Researcher: The target is a TfoX N-terminal domain-containing protein, with this sequence: MVYSEDLAERIRAALGPRAPFDERKMFGGIAFLVNTHMALGVTRDDLMVRVGKDGTDAALGRGGTVMEMGGRAMTGMILVDGAQVADPDELDAWVATAVEHALTEPAKVKKPRKG

The starting binder is this nanobody, numbered sequentially along its chain: EVQLVESGGGVVQPGGSLRLSCAASGFTLSRNTMYWYRQAAGIERELIASINPGGRTFYVDSVKGRFTISRDNSENTMYLQMNSLRAEDTGLYYCARLKVEGYDPDEGITRYKIYWGQGTLVTVSS

Co-folded model of the target and the binder:
Amino acid sequence: MVYSEDLAERIRAALGPRAPFDERKMFGGIAFLVNTHMALGVTRDDLMVRVGKDGTDAALGRGGTVMEMGGRAMTGMILVDGAQVADPDELDAWVATAVEHALTEPAKVKKPRKG
Amino acid sequence: EVQLVESGGGVVQPGGSLRLSCAASGFTLSRNTMYWYRQAAGIERELIASINPGGRTFYVDSVKGRFTISRDNSENTMYLQMNSLRAEDTGLYYCARLKVEGYDPDEGITRYKIYWGQGTLVTVSS
Repeated sequence: MVYSEDLAERIRAALGPRAPFDERKMFGGIAFLVNTHMALGVTRDDLMVRVGKDGTDAALGRGGTVMEMGGRAMTGMILVDGAQVADPDELDAWVATAVEHALTEPAKVKKPRKG
Repeated sequence: EVQLVESGGGVVQPGGSLRLSCAASGFTLSRNTMYWYRQAAGIERELIASINPGGRTFYVDSVKGRFTISRDNSENTMYLQMNSLRAEDTGLYYCARLKVEGYDPDEGITRYKIYWGQGTLVTVSS
């Protein structure tokens, strides 16, 4: 497997009490969506957390790093080492952060009118 | 009608044992990821154990070696065997179903929602 299924299952268990969610497999990982927005994900053994632009400084202070793709920083996306979130309280706190952020954003409207 | 009904809670002394049951109706339990959670007073619900459709189990460290999750597919029932109980195990124990609410094959999206039973109370006191 390209990503940790154990971490994904732990995310589902922490996320379920907080909100309905979607999941989407990605190349090399899996993403969890809340309120139509990506909130969390797993890549290899590490946690991806969307905290938004305004949440980035706090996340860096909590041990996260800005996630990069193709050498470019992904604004508002934080990578957290899987070892840090082996502690279930740490994982739960990151999940709460991600859900709170996702719920502050307007839901994406994906239903064109019939026709 | 879809239901999850927990039973088997009660009062037990430290070191004792209890077996909780979660009877499911309206869906096939073994085709779903199922959970046990507990909630102590003043604390959010916490995961304690899970079992997936393939039978793979997971336990949080605080219960490993003391609790065993299992299921009986012919009775559509999940169990939690709790041994060596401690005062800190006191709480309301919920079974929960991670239900697939929808699937969008074009986007590759699976929608999940967790559904809860009503809970069964476990009190560990001397």

Modeller: Every structure and outcome here is a computed view of the interface, not a laboratory measurement.

Researcher: After the binder substitution I109K, does binding to the target go down?

Modeller: Yes, predicted binding drops sharply. I109, in CDR3, rests against target D22 and R24, and with lysine there the binder cannot be placed reliably. A positive charge beside target R24 may be the trouble.

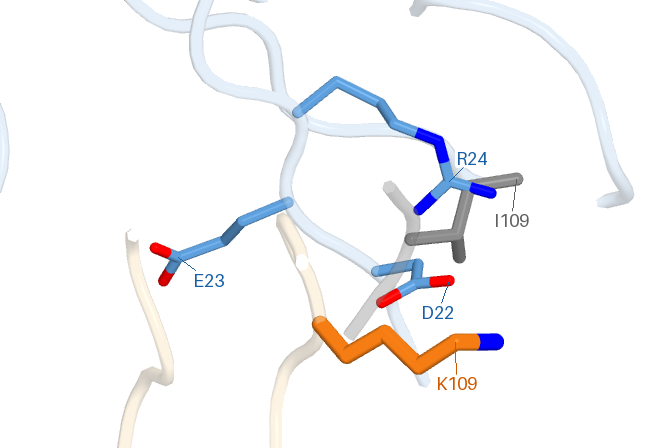
I109K beside target D22, E23 and R24, with the old side chain gray, the new one orange and target residues blue. The close-ups each come from a single predicted structure, whose polar contacts are dashed; the text goes by what most predictions agree on, which may be fewer bonds.

Researcher: Is the R111N mutant a stronger or weaker binder than the parent sequence?

Modeller: Much weaker, by prediction. R111 in CDR3 lies against target D22 and forms a salt bridge with it. The mutant has no dependable bound structure, but a short, neutral asparagine would plausibly give up both charge pairing and packing.

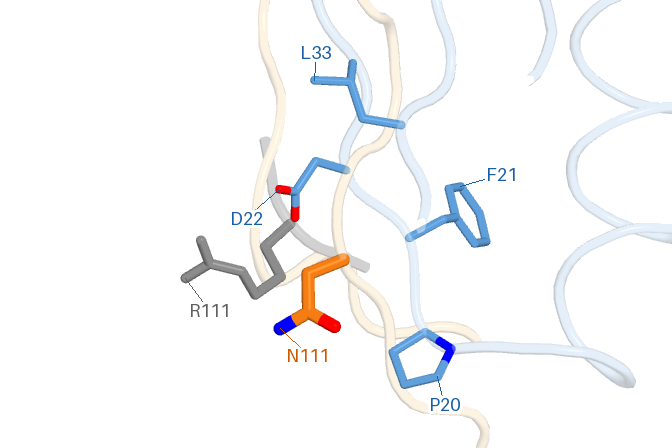
R111N superimposed on the parent's pose, with target P20, F21, D22 and L33.

Researcher: Is L98T deleterious to binding?

Modeller: Yes, it is predicted to be severely so. L98 in CDR3 nestles against target R12 and F21. Threonine is shorter and more polar, so it probably cannot fill that space, though how this mutant would sit is uncertain.

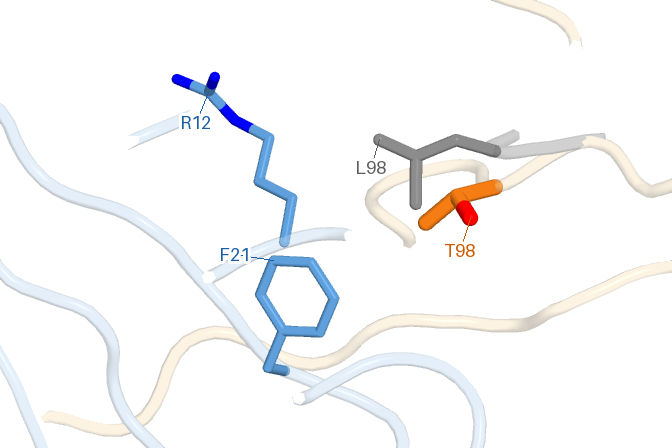
L98T overlaid on the parent's pose, with target R12 and F21.

Researcher: Is T110V likely to gain or lose affinity?

Modeller: It is expected to lose a great deal. T110 in CDR3 shares a backbone-to-backbone hydrogen bond with target E23, and the mutant yields no trustworthy complex. Valine has a similar shape and could make the same bond, so that contact does not explain the loss.

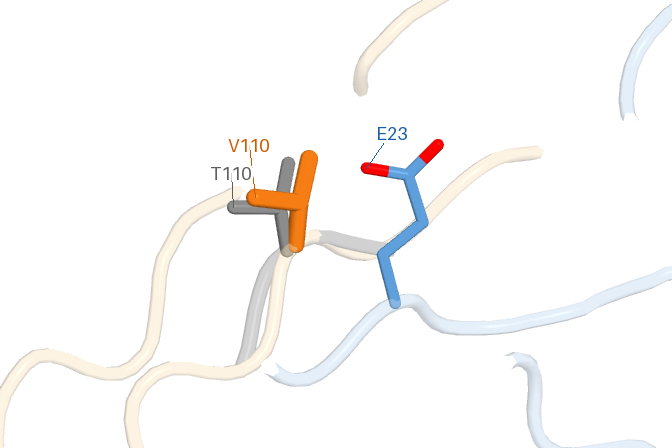
T110V next to target E23.

Researcher: Does binding go down after F58R?

Modeller: No, predicted binding goes up. F58 in CDR2 leans on target R10, whereas arginine forms salt bridges with D6 and E9 on the target's helix. A flexible side chain may suit this charged surface better than an aromatic ring. F58R joins the parent sequence.

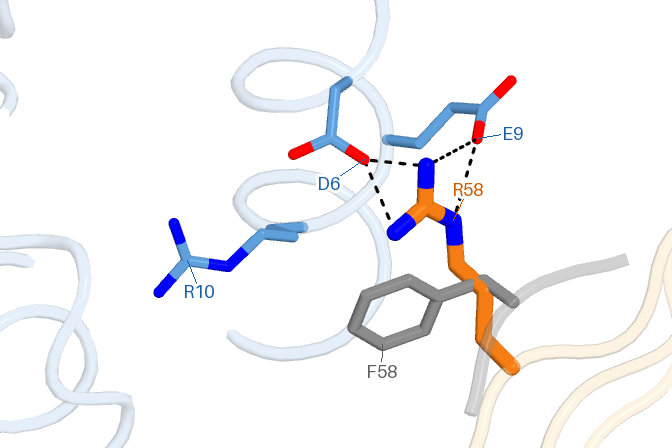
F58R with target D6, E9 and R10.

Researcher: Is I109T stronger or weaker than that new parent?

Modeller: Stronger, as modelled. Threonine keeps this CDR3 position's contacts with target D22 and R24 and adds E23. A small polar group probably suits that charged strand better than isoleucine's hydrocarbon does. I109T is carried forward too.

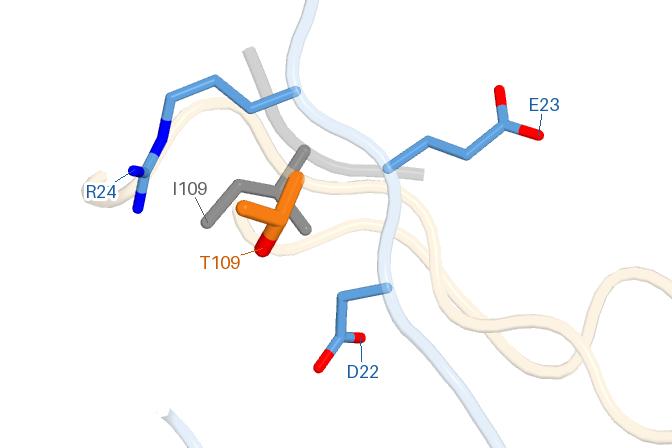
I109T alongside target D22, E23 and R24.

Researcher: Does R58L harm binding?

Modeller: No, it is predicted to be neutral. In the current parent, R58 pairs with target D6. Leucine instead lies against target E9 and R10, and binder Y35 also comes to touch E9. That packing may make up for the salt bridge, so a charge seems optional here. The parent keeps arginine.

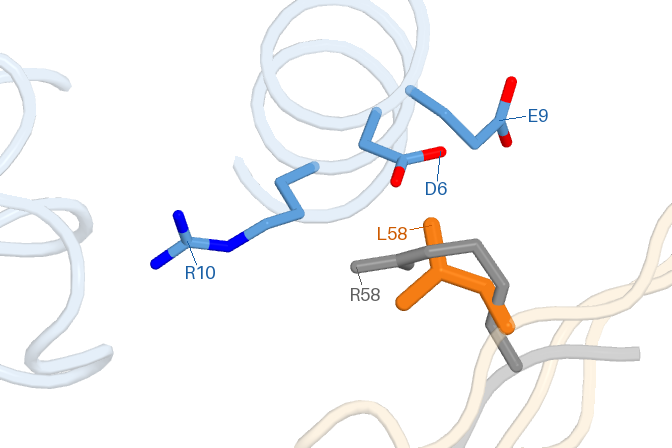
R58L with target D6, E9 and R10.

Researcher: Would you expect R111L to gain or lose affinity?

Modeller: I expect it to lose affinity. Leucine touches target P20, F21, D22 and R113 and makes a backbone hydrogen bond to D22, but the salt bridge is gone. Elsewhere, binder P105 picks up target K114, while binder T109 loses target E23. Since asparagine also fares poorly, the charge pair with target D22 seems to matter more than broader contact.

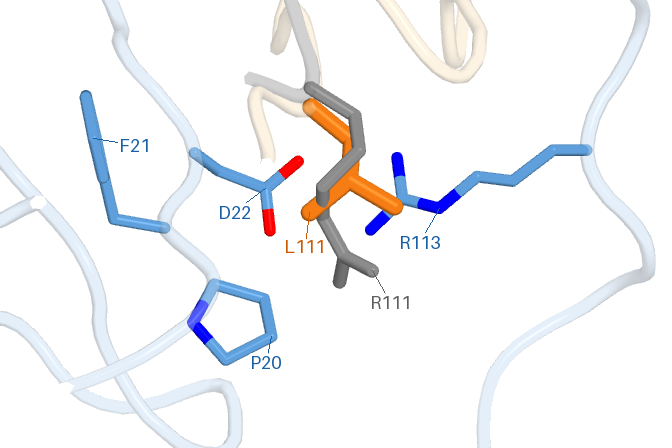
R111L among target P20, F21, D22 and R113.

Researcher: With I114M, does binding fall?

Modeller: No, it is computed to rise. Both residues at this CDR3 position sit against target G16 and P17, so the contacts alone do not say why. Methionine is unbranched and flexible, and may settle more closely over the backbone that glycine leaves exposed. I114M becomes part of the parent sequence.

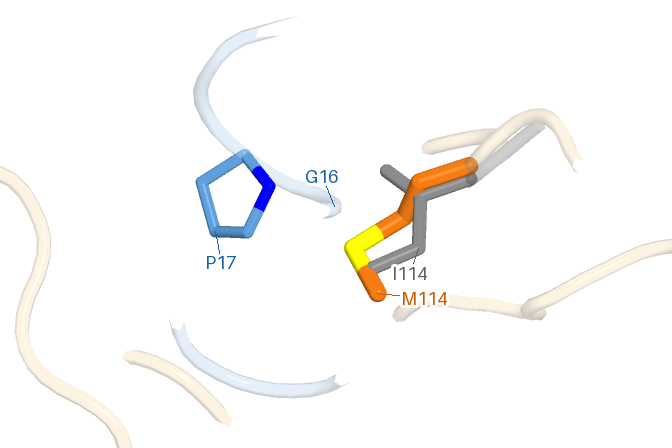
I114M against target G16 and P17.

Researcher: Is R56Q a stronger or weaker binder than this parent?

Modeller: Neither; it is predicted to be about on par. R56 in CDR2 only grazes target E9, and glutamine makes no consistent contact. Despite the opposite charges, there was apparently little to lose. The parent is unchanged.

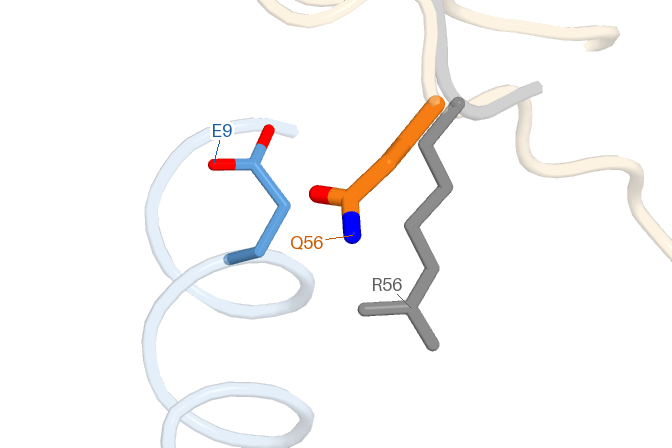
R56Q near target E9.

Researcher: Is T109S deleterious?

Modeller: No, its modelled effect is neutral. Serine only brushes target D22, E23 and R24, where threonine sits more firmly. Taken with isoleucine and lysine, this suggests that being small and polar counts for more here than close packing. Threonine stays.

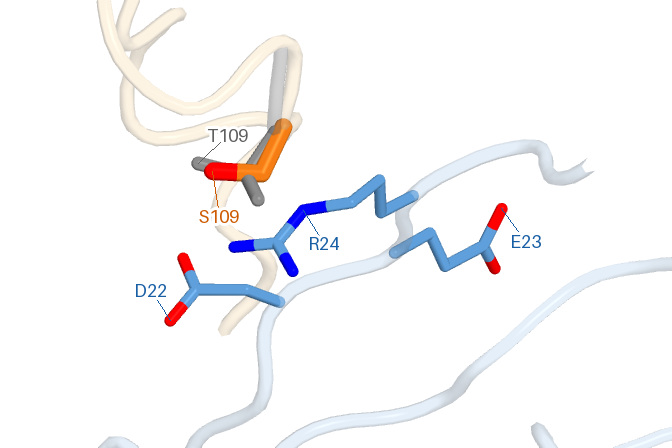
T109S beside target D22, E23 and R24.

Researcher: Assess whether P105Y is likely to gain or lose affinity.

Modeller: Likely neither; predicted affinity holds. P105 in CDR3 makes only glancing contact with target R113, and tyrosine does no more. The larger ring seems to find nothing extra to rest on, and the parent retains proline.

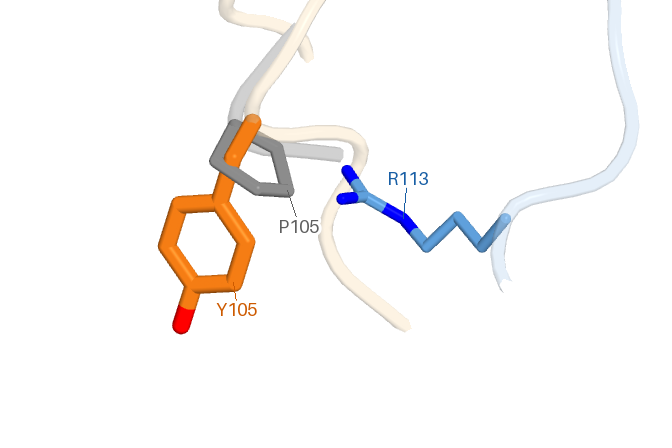
P105Y near target R113.

Researcher: After Y35N, does binding decline?

Modeller: Yes, steeply, according to the prediction. Y35 in CDR1 covers A13 on the target's helix, while asparagine has no lasting contact with the target. Binder R58 gains packing against target E9, and binder T109 loses target E23. Alanine protrudes so little that reaching it probably takes a large side chain.

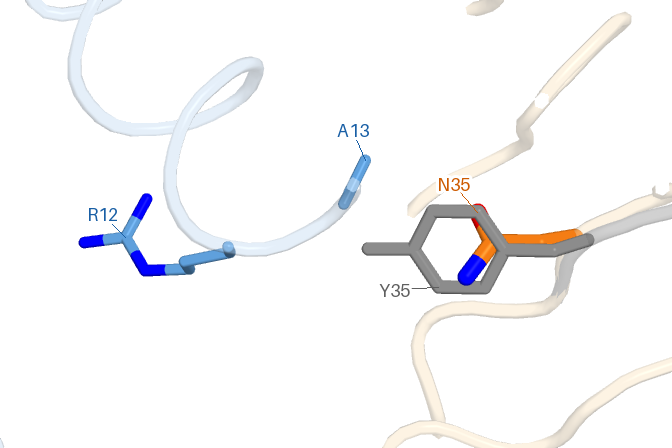
Y35N with target R12 and A13.

Researcher: Does the D104W mutant bind more strongly or more weakly than the parent sequence?

Modeller: Neither; the two are modelled as roughly equal. D104 in CDR3 forms a salt bridge with target K110, while tryptophan finds no stable partner. The bridges from binder D106 to target R113 and from binder E107 to target R24 also disappear, as does the contact of binder T109 with target E23. These bridges may add little, as is common for charge pairs exposed to water. D104 is kept.

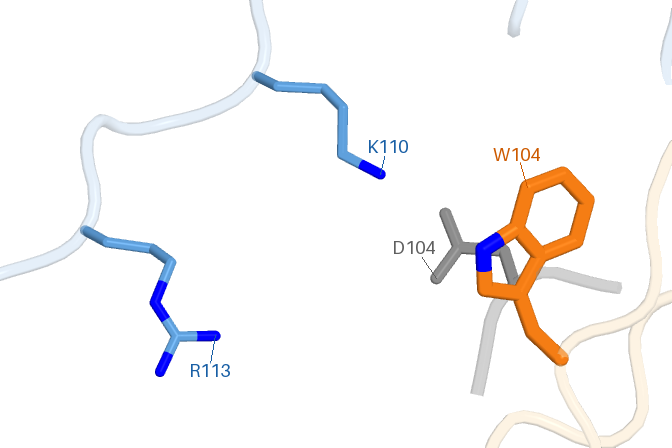
D104W with target K110 and R113.

Researcher: Is P105D detrimental to binding?

Modeller: No, it is expected to be neutral. Proline just skims target R113, and aspartate makes no steady contact despite its complementary charge. As with tyrosine, the position looks peripheral, and the parent stays as it is.

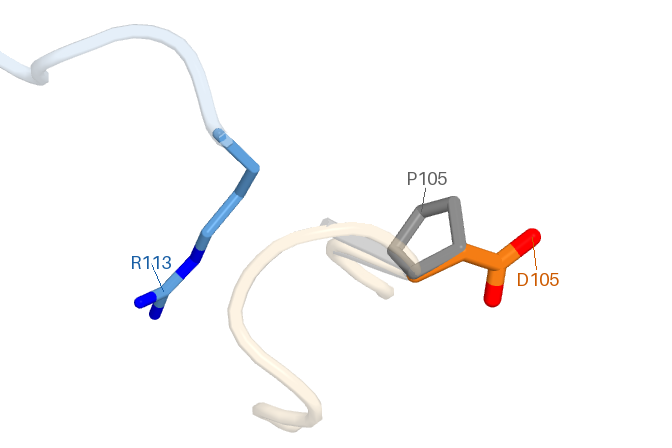
P105D near target R113.

Researcher: Should M114V gain or lose affinity?

Modeller: It is predicted to lose heavily. M114 spans target G16 and P17, but valine reaches only G16, and binder L98 also loses its contact with target R12. Reach would explain the order at this position: valine is too short, isoleucine touches both residues, and the longer methionine fares best.

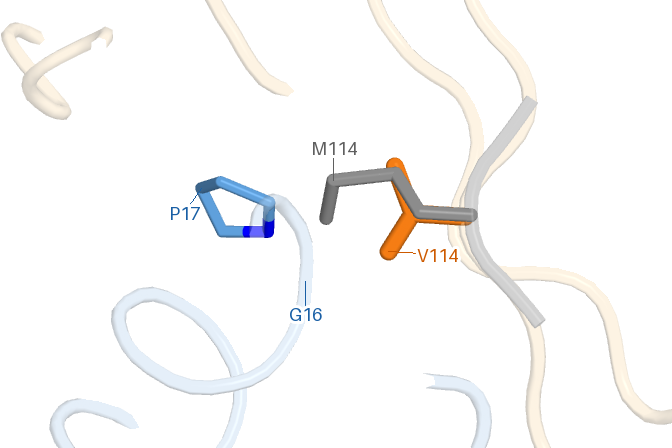
M114V against target G16 and P17.

Researcher: Which design is best overall?

Modeller: The one carrying F58R+I109T+I114M, which is predicted to bind far better than the start and has a confidently modelled interface. Its sequence is: EVQLVESGGGVVQPGGSLRLSCAASGFTLSRNTMYWYRQAAGIERELIASINPGGRTRYVDSVKGRFTISRDNSENTMYLQMNSLRAEDTGLYYCARLKVEGYDPDEGTTRYKMYWGQGTLVTVSS

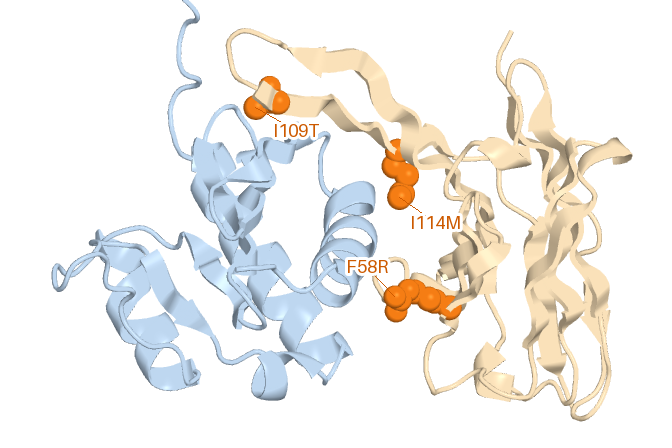
The whole final complex, with the target pale blue, the binder pale orange and the side chains of F58R+I109T+I114M as orange spheres.

Researcher: What does this target want from a binder?

Modeller: The predictions favor a CDR3 that runs along the target's F21 to R24 strand, with backbone hydrogen bonds from binder E107, T110 and Y112. There they prefer arginine at binder position 111 to pair with target D22, threonine at 110, a small polar residue at 109, and leucine at 98 against target R12 and F21.

On the target's helical face, they favor side chains large enough to cover A13, G16 and P17: tyrosine at binder position 35 and methionine at 114. The binder's framework residues Y37, L47 and W116 share that surface, though no mutant tests them. At binder position 58, arginine is preferred to phenylalanine, and leucine does about as well as arginine.

They argue against lysine at 109, valine at 110, removing the charge at 111, and shortening the side chains at 35, 98 or 114. Binder positions 56, 104 and 105 tolerate the substitutions tried but gain nothing from them.